The starting design was an antibody Fv set against an SMI1/KNR4 family protein from Eubacteriales, possibly a single domain of it. All structures and binding effects described here were computed, and none was measured.

Target sequence: MSELKIYFNKLIKKYDCNVTFCAEEISDKQLKKVPFIMHDFYKMISKAELPFGIIFPLDIALEVSEKEPFIHNWFVFGQDNYFSFWLCSYSPDSEGLSFTAWDHDSGSEIGEASDKDIISFLKYEEEWAENDI

Starting design: VH: QVQLVQSGAEVKKPGASVKVSCKASGYTSTRLAYHWVRQAPGQGLEWMGNIDPETGSTNYAEKFKNRVTMTRDTSISTAYMELSRLRSDDTAVYYCARRASYSHFRYWGQGTLVTVSS VL: DIVMTQSPLSLPVTPGEPASISCRSSQNLVGLLGNIFLEWYLQKPGQSPQLLIYKASDRLSGVPDRFSGSGSGTDFTLKISRVEAEDVGVYYCFQSVQLPYTFGQGTKVEIK

Computed backbone of the complex, before any changes:
């Protein structure tokens, strides 16, 4: 039982939120456009509507990732409720971090990654949103 | 419960500096910006700038750029705004504010009155 | 800088009657996601400002449904369907689509 499935099952139980587990295979062509660290994620999670944000279906994530300022450097896999996209770098930084949020007020500059894996990133976003929900 | 508590009122002479503190509690995130907004007596709200508490990176409104310094101490969850070369028209209530996932100024401090008079 | 222009600046109202506040921006406030970066704040006498509306039309949890926001692009409205005594204060619109962030001049709502 994967850590990822355990985490999303806890979210469903806590919030009664909508999580779609993947029922269809992802093509090798699509996977080449996804950071390696997220390959197991998208094999498990098709999309999610969480109280603190949305995990995009892969086709939407790929489409958004082709826009400035993300193109070539960042994979956009979701968004919070208002201001920010959720990003995964194609290459971890010098501290092994891959995940961050891009706030609309950051202009064309994307800050350094803040979390090493997607569960850590999502727990951080959940904890923040609990003060607001 | 999220709370922002500011330092007390100050009386300053023209030419002096003032440093206002803003201590945050109840937050789980260290990534969300502190904003500073001032309000002169009988006047509207004026955004002064913000600081990213993780990096220390700042954005200042042009009006204040040469006189304001925003800093933070992450170990005590506190942000600071320092305004130098004070003038009488700097008399105002200075607010700190912090964003939520859906607004820039969800949480506000109680305000700090700074009076600049000879 | 984006200029935010409120009208009227002073709005005396009779309790129970509707009120309407206009806010016009010098530039479009719609961002990449189609979200509208327009917020409304109320500052009651002697208090810090408080959030009412975000995304032009979304009420913060706990804000009474007599408050409604509308508009898109550059032209925005805050409406109070039936004004109550607790609604007195100064209302500000605010944009955050680009730096520097700017407020409207404020609209003072008071009971006549």
């Amino acid at each position: 039982m994967s850590e990822l499935k355990i985490y999303f099952n806890k979210l469903i139980k806590k919030y009664d939120c909508n999580v779609t587990f993947c029922a269809e295979e992802i093509s090798d062509k699509q996977l080449k456009k996804v950071p390696f660290i997220m390959h197991d994620f998208y094999k498990m999670i098709s999309k999610a509507e969480l109280p603190f944000g949305i995990i995009f279906p892969l086709d939407i994530a790929l489409e958004v990732s082709e826009k400035e300022p993300f193109i070539h450097n960042w994979f956009v896999f979701g968004q919070d409720n208002y201001f920010s996209f959720w990003l995964c770098s194609y290459s971890p930084d010098s501290e092994g971090l891959s995940f961050t949020a891009w706030d609309h007020d950051s202009g064309s500059e994307i800050g350094e990654a803040s979390d090493k894996d997607i569960i850590s990133f999502l727990k951080y976003e959940e904890e923040w949103a609990e003060n607001d929900i | 419960q999220v709370q922002l508590v500011q330092s007390g009122a100050e009386v300053k002479k023209p030419g002096a500096s003032v440093k206002v503190s803003c201590k945050a509690s109840g937050y789980t995130s260290t990534r969300l910006a502190y904003h500073w907004v001032r309000q002169a007596p009988g006047q509207g709200l004026e955004w002064m700038g913000n600081i990213d508490p993780e990096t220390g990176s700042t954005n200042y409104a042009e009006k204040f750029k040469n006189r304001v310094t925003m800093t933070r101490d992450t170990s005590i969850s506190t942000a600071y705004m320092e305004l130098s070369r004070l003038r009488s028209d700097d008399t105002a209530v200075y607010y700190c504010a912090r964003r939520a996932s859906y607004s820039h100024f969800r949480y506000w401090g109680q305000g700090t009155l700074v009076t600049v008079s000879s | 800088d984006i200029v935010m222009t409120q009208s009227p600046l002073s709005l005396p109202v009779t309790p129970g009657e509707p009120a309407s506040i206009s806010c016009r921006s010098s530039q479009n406030l719609v961002g990449l996601l189609g979200n509208i970066f327009l917020e409304w704040y109320l500052q009651k006498p002697g208090q810090s400002p408080q959030l009412l509306i975000y995304k032009a039309s979304d009420r913060l949890s706990g804000v009474p449904d007599r408050f409604s926001g509308s508009g898109s692009g550059t032209d925005f409205t805050l409406k109070i369907s039936r004004v109550e005594a607790e609604d007195v204060g100064v209302y500000y619109c605010f944009q955050s689509v680009q730096l520097p962030y700017t407020f409207g001049q404020g609209t003072k709502v008071e009971i006549k």

Antibody residues carry the prefix H: or L: for the heavy or light chain, and target residues carry none. Numbering runs sequentially along each chain, not by an antibody scheme.

CDR-H1 lay on a target helix, with H:Tyr27 against Trp128 and H:Arg31 in a salt bridge with Glu125. CDR-H3 reached Phe83, Asp103 and Asp132. In the light chain, CDR-L1 covered Tyr82, Phe83 and Phe85, while CDR-L3 hydrogen-bonded to His104 and Asp105.

## Design 1: H:99 and L:101

With isoleucine in place of H:Arg99 and histidine in place of L:Tyr101, the design was predicted to bind worse than the start. The arginine had packed on Phe83 and paired with Asp103, and the tyrosine had hydrogen-bonded to Asp105. No reliable pose emerged, but disturbing the partners of both aspartates was a plausible cost.

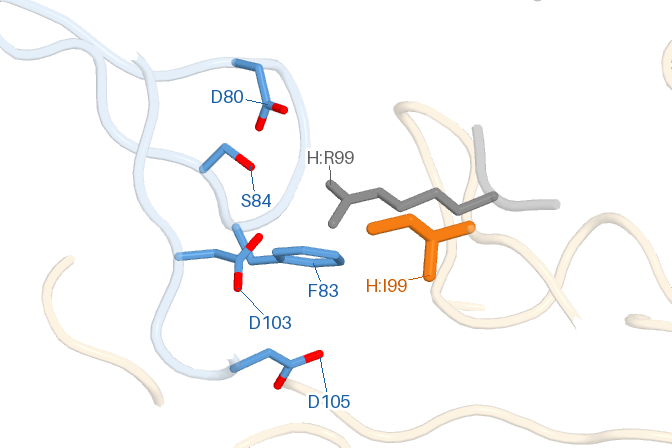
Isoleucine in place of H:Arg99 near Phe83, Asp103 and Asp105, with the old side chain gray, the new one orange and target residues blue, as in every close-up. Dashes in these pictures mark polar contacts in a single prediction; the text follows the consensus of the predictions, so the two can differ.

## Design 2: H:102 and L:37

Histidine in place of H:Tyr102 and serine in place of L:Phe37 sharply decreased predicted affinity. The tyrosine had rested on Asp132, and the phenylalanine on Tyr82, Phe83 and His104. The new complex could not be placed with confidence, though serine is much too small to cover that aromatic cluster.

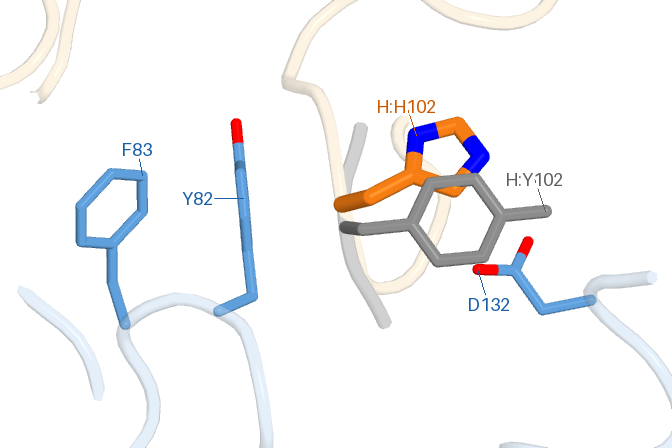
Histidine in place of H:Tyr102, with Tyr82, Phe83 and Asp132.

## Design 3: H:33 and H:104

Isoleucine in place of H:Ala33 and arginine in place of H:His104 were predicted to stabilize the complex. The alanine had made no steady contact, whereas isoleucine reached Asp105. Arginine kept the histidine's packing on Phe83 and added salt bridges to Asp103 and Asp105. Extra packing and positive charge both seemed suited to this acidic patch, and the pair was carried forward as the best design so far.

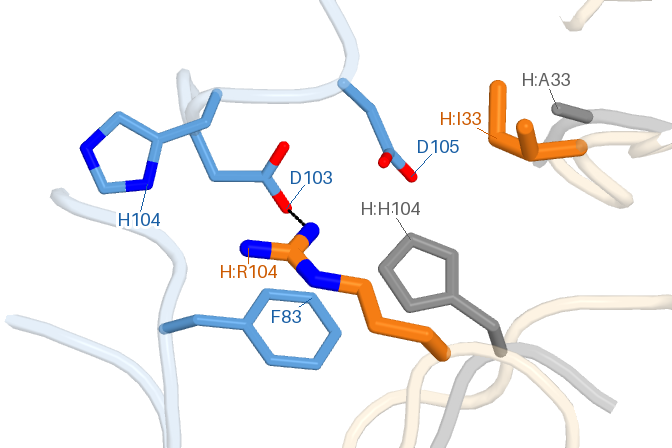
Arginine in place of H:His104 and isoleucine in place of H:Ala33, with Phe83, Asp103, His104 and Asp105.

## Design 4: H:103 and L:99

Aspartate in place of H:Ser103, together with isoleucine in place of L:Leu99, was predicted to bind far worse than design 3. The serine had only grazed Tyr82 and Phe83, and the leucine His104, Asp105 and Gly107. Without a dependable pose, repulsion between the new carboxylate and nearby target aspartates remained a guess.

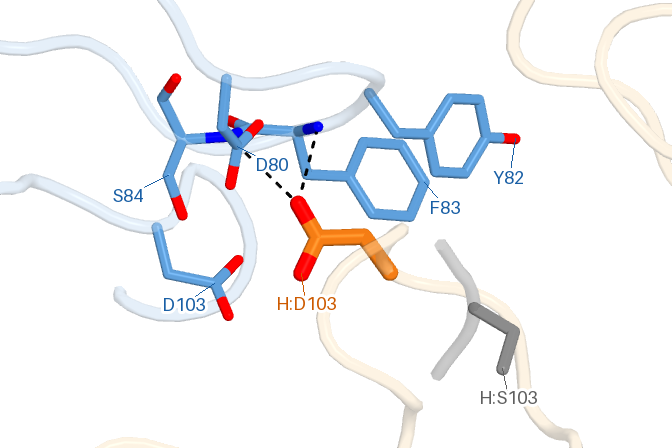
Aspartate in place of H:Ser103, with Asp80, Tyr82, Phe83 and Asp103.

## Design 5: L:33 and L:99

With alanine in place of L:Leu33 and phenylalanine in place of L:Leu99, predicted affinity increased. Alanine kept the contact with Phe85 but gave up Phe56 and Val64. Phenylalanine packed on Asp105 and Gly107, which leucine had merely brushed, and H:Ile33 and H:His35 gained contacts in the same region. Closer packing there may have outweighed several lost hydrogen bonds. This became the best design so far.

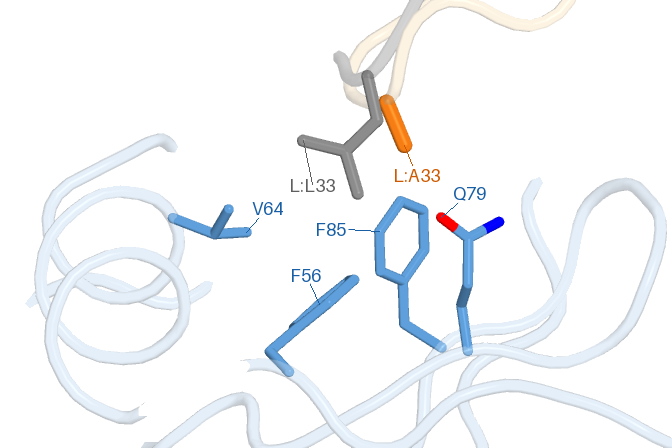
Alanine in place of L:Leu33, with Phe56, Val64, Gln79 and Phe85.

## Design 6: H:27 and L:101

Glutamine in place of H:Tyr27 and phenylalanine in place of L:Tyr101 were predicted to destabilize the complex relative to design 5. Glutamine touched Asn131 instead of Trp128 and Ile133. Phenylalanine still packed on Asp105 but lacked the hydroxyl that had hydrogen-bonded to it. Either loss could have mattered.

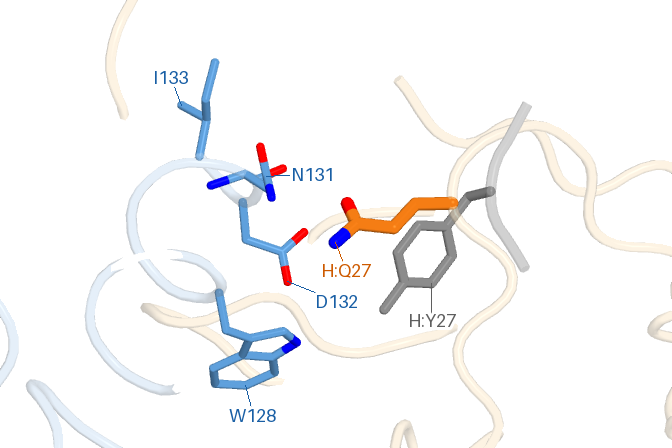
Glutamine in place of H:Tyr27, with Trp128, Asn131, Asp132 and Ile133.

## Design 7: H:27 and L:39

A design with isoleucine in place of H:Tyr27 and tryptophan in place of L:Glu39 was predicted to bind much worse. Isoleucine lost the packing on Trp128 and Ile133. Tryptophan met Phe83, but the hydrogen bonds from L:Glu39 and L:Asn35 to Tyr82 disappeared, as did the packing of H:Arg99 on Phe83. New heavy-chain polar contacts apparently did not compensate.

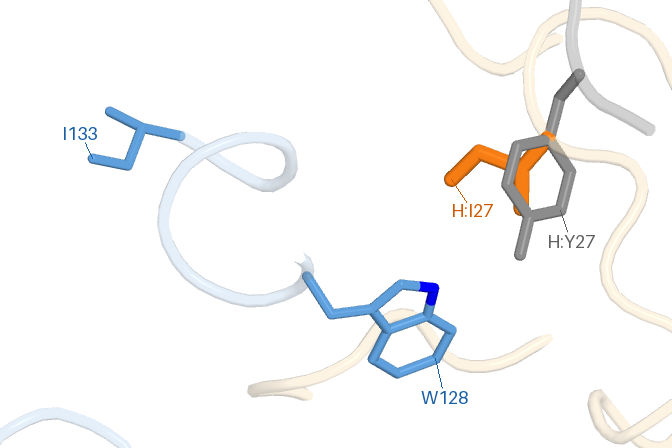
Isoleucine in place of H:Tyr27, with Trp128 and Ile133.

## Design 8: H:99 and L:101

Glycine in place of H:Arg99 and isoleucine in place of L:Tyr101 brought a large decrease in predicted affinity. In design 5, the arginine packed on Phe83, and both residues made polar contacts with Asp105. The resulting pose was uncertain, but neither replacement has a side chain able to bond to a carboxylate.

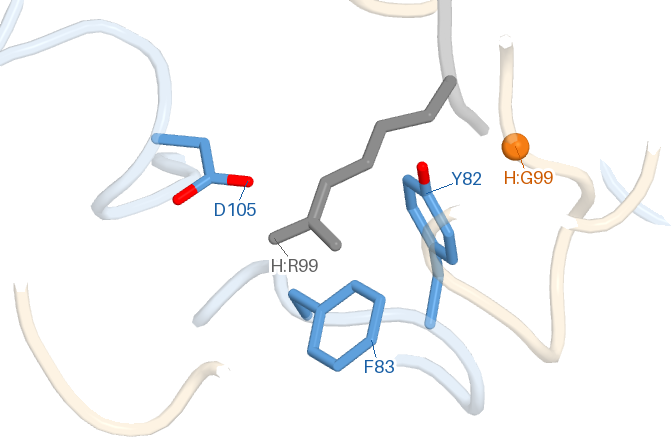
Glycine in place of H:Arg99, with Tyr82, Phe83 and Asp105.

## Design 9: H:29 and H:101

With phenylalanine in place of H:Ser29 and glutamate in place of H:Ser101, the Fv was predicted to bind worse. Despite its size, phenylalanine lost the serine's contact with Trp128. H:Ser101 had hydrogen-bonded to Asp80 and the Phe83 backbone, whereas glutamate only skimmed Trp128, Asp132 and Ile133. A longer, negative side chain probably fitted poorly among these aspartates.

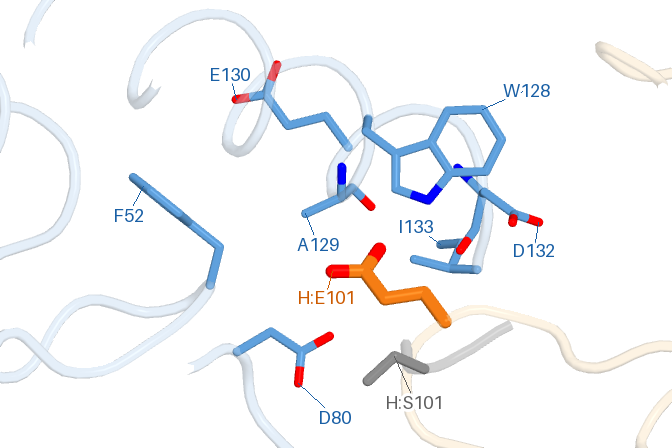
Glutamate in place of H:Ser101, with Asp80, Trp128, Asp132 and Ile133.

## Design 10: H:52, H:104 and L:97

Tyrosine in place of H:Asp52, lysine in place of H:Arg104 and histidine in place of L:Val97 together decreased predicted affinity. The arginine had no steady contact in design 5, while lysine engaged Tyr82, His104 and Asp105. However, tyrosine lost the aspartate's hydrogen bond to Ser106, histidine lost the valine's faint touch on His104, and H:Arg31 parted from Glu125. The losses seemed to outweigh the added salt bridges.

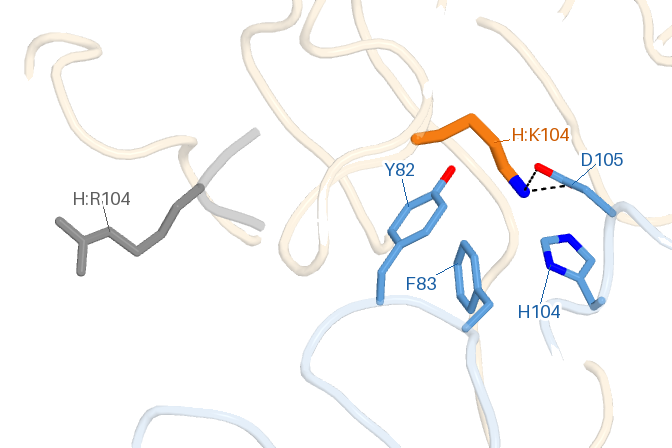
Lysine in place of H:Arg104, with the old binder laid onto the new pose beside Tyr82, Phe83, His104 and Asp105.

## Design 11: H:27 and L:37

Valine in place of both H:Tyr27 and L:Phe37 was predicted to destabilize the complex. The heavy-chain valine fell short of Trp128 and Ile133, and the light-chain one retained Tyr82 but lost Phe83 and His104. A small hydrophobic side chain apparently could not span the same surface as a ring.

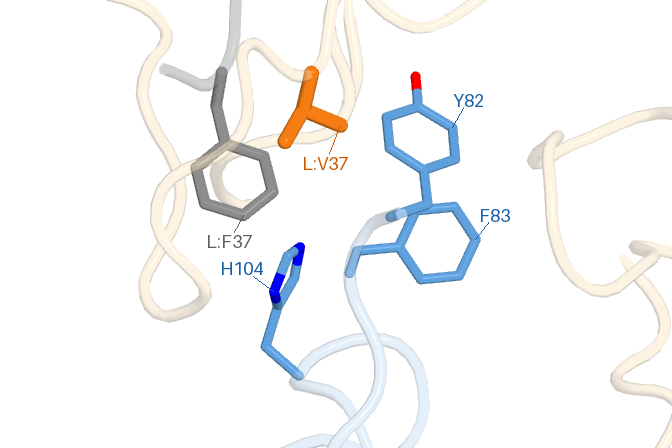
Valine in place of L:Phe37, with Tyr82, Phe83 and His104.

## Design 12: H:57 and L:32

With asparagine in place of H:Ser57 and valine in place of L:Leu32, predicted affinity decreased greatly. Asparagine preserved the hydrogen bond to Glu109. Valine kept Phe85 but exchanged Phe70 for Lys67, and H:Ile33 lost touch with Asp103. These modest changes did not explain so large an effect.

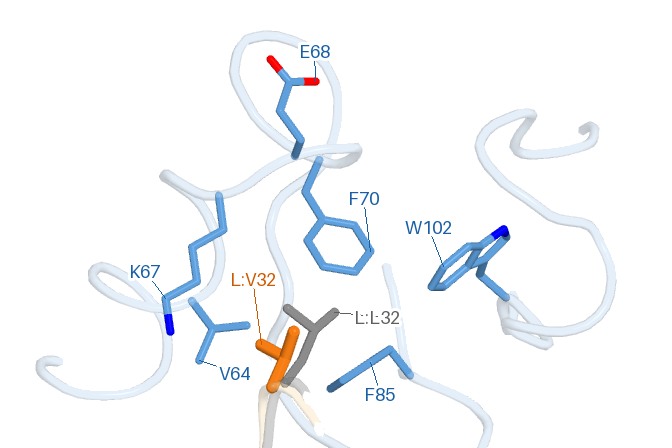
Valine in place of L:Leu32, with Lys67, Phe70 and Phe85.

## Design 13: H:99 and H:105

Tryptophan in place of both H:Arg99 and H:Phe105 was predicted to destabilize the complex strongly. At H:99, the Phe83 packing and Asp105 salt bridge gave way to a glancing contact with Asp105. At H:105, previously without steady contact, tryptophan only brushed Asp132 and Ile133. H:Tyr102 also lost Asp80 and Ala129, suggesting that the added bulk unsettled CDR-H3.

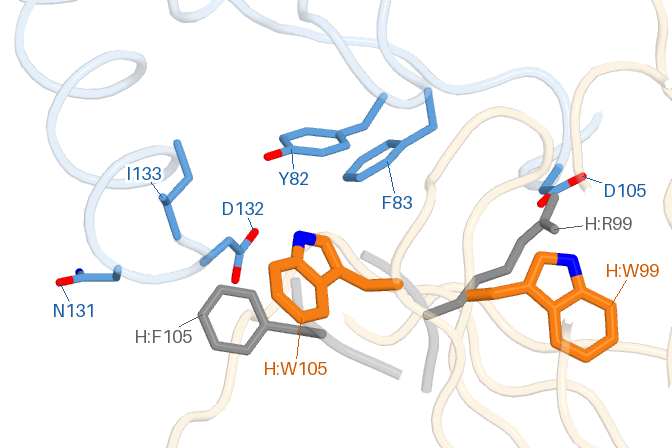
Tryptophan in place of H:Arg99 and H:Phe105, with Phe83, Asp105, Asp132 and Ile133.

## Design 14: H:27, H:55 and H:100

Isoleucine in place of H:Tyr27, aspartate in place of H:Thr55 and tryptophan in place of H:Ala100 gave a design predicted to bind far worse. The tyrosine had packed on Trp128 and Ile133, the threonine had no steady partner, and the alanine lay lightly against Phe83 and Ile133. Crowding at H:100 may have compounded the loss of the tyrosine, but no trustworthy pose was available to show it.

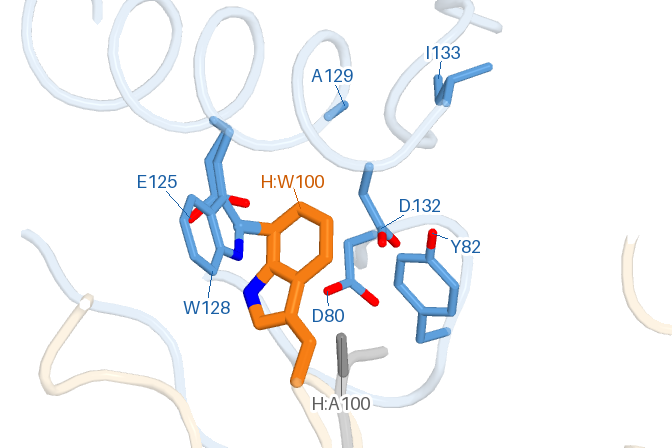
Tryptophan in place of H:Ala100, with Trp128, Asp132 and Ile133.

## Design 15: H:99 and L:37

Leucine in place of H:Arg99 and arginine in place of L:Phe37 were predicted to bind much worse. Both original residues had packed on Phe83. The binding mode was left unresolved, but the substitutions removed a charge beside Asp105 and introduced one at the aromatic cluster, a likely mismatch at each site.

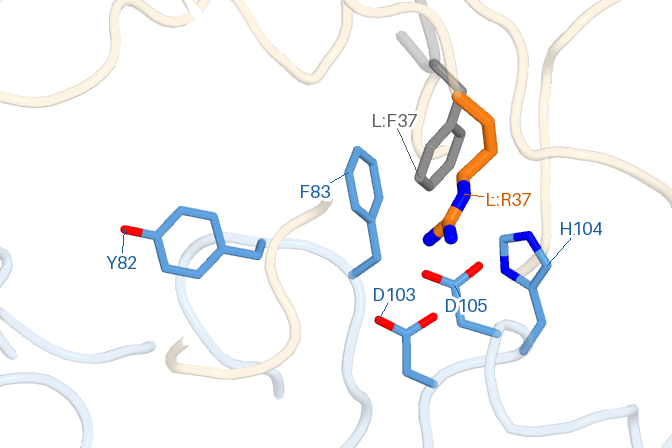
Arginine in place of L:Phe37, with Tyr82, Phe83 and His104.

## Design 16: H:54, H:102 and L:35

With lysine in place of H:Glu54, phenylalanine in place of H:Tyr102 and aspartate in place of L:Asn35, predicted affinity increased over design 5. The glutamate had no steady contact, and lysine came loosely alongside Glu112, perhaps a better match of charge. Phenylalanine lost the tyrosine's Trp128 contact and its hydrogen bond to the Phe52 backbone, but kept Phe52, Asp80 and Ala129 and added Asn81. Aspartate packed on Tyr82 instead of hydrogen-bonding to its backbone. Elsewhere, H:Arg98 paired with Asp132 and H:Ser29 bonded to Tyr124. No single substitution could be credited, and all were kept in the new best design so far.

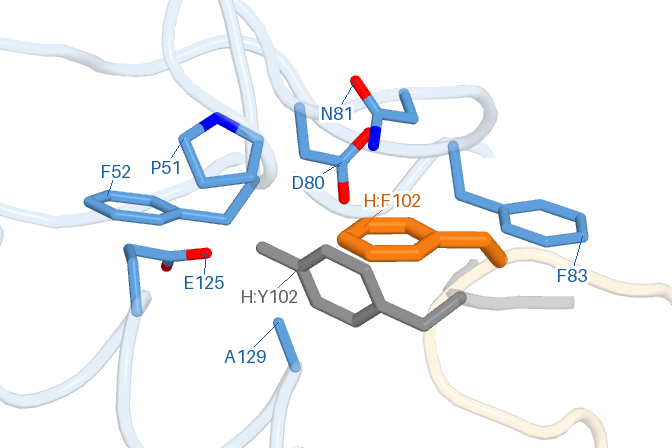
Phenylalanine in place of H:Tyr102, with Phe52, Asp80, Asn81 and Ala129.

## Design 17: H:50, H:102 and H:106

Lysine in place of H:Asn50, isoleucine in place of H:Phe102 and phenylalanine in place of H:Arg106 were predicted to destabilize the complex greatly relative to design 16. Lysine bonded to the backbone of Ser106 as well as Asp105. Isoleucine, however, only skirted Asn81 and Asp132, and H:106 traded a faint contact with Ile133 for one with Tyr82. The pose shifted, breaking the salt bridges from H:Arg98 to Asp132 and H:Arg99 to Asp103. The ring at H:102 may have helped to hold CDR-H3 in position.

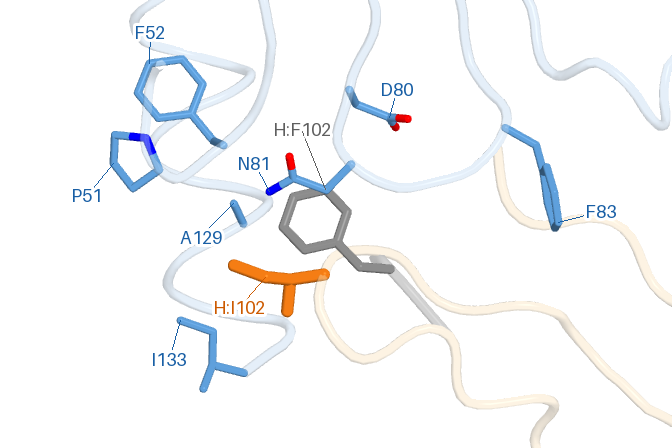
Isoleucine in place of H:Phe102, with Phe52, Asp80, Asn81 and Ala129.

## What the predictions favored

Design 16, which accumulated the substitutions of designs 3, 5 and 16, was the best overall. It was predicted to bind far better than the start, with a confidently modelled interface.

Final design: VH: QVQLVQSGAEVKKPGASVKVSCKASGYTSTRLIYHWVRQAPGQGLEWMGNIDPKTGSTNYAEKFKNRVTMTRDTSISTAYMELSRLRSDDTAVYYCARRASFSRFRYWGQGTLVTVSS VL: DIVMTQSPLSLPVTPGEPASISCRSSQNLVGLAGDIFLEWYLQKPGQSPQLLIYKASDRLSGVPDRFSGSGSGTDFTLKISRVEAEDVGVYYCFQSVQFPYTFGQGTKVEIK

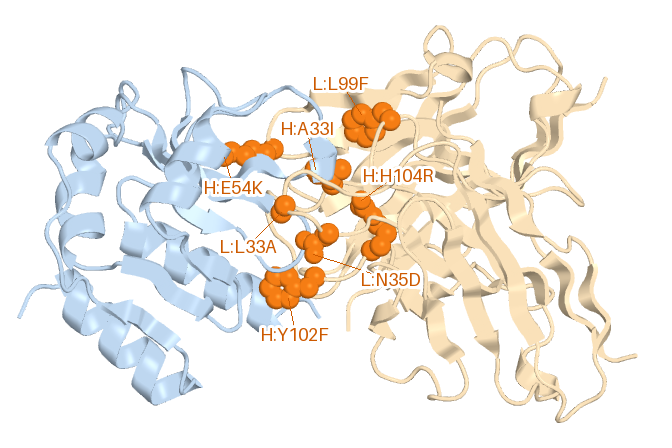
The whole final complex, with the target pale blue, the binder pale orange and side chains that differ from the start as orange spheres.

Because substitutions always came in groups, preferences at individual positions remained inferences. Around Asp103 and Asp105, the predictions favored positive charge and hydrogen-bond donors: arginine at H:99 and H:104, and tyrosine at L:101. Close packing from H:Ile33 and L:Phe99 surrounded these polar contacts, while H:Arg31 and H:Arg98 supplied charge for Glu125 and Asp132.

They also favored large aromatic rings at H:27 against Trp128, at L:37 against Tyr82, Phe83 and His104, and at H:102 against Phe52 and Ala129, where the hydroxyl appeared dispensable. Leucine at L:32 suited Phe85, and glutamate at L:39 suited Tyr82.

The predictions argued against replacing H:Arg99 or L:Tyr101, exchanging those rings for smaller or non-aromatic side chains, placing acids at H:101 or H:103, and crowding CDR-H3 with tryptophan.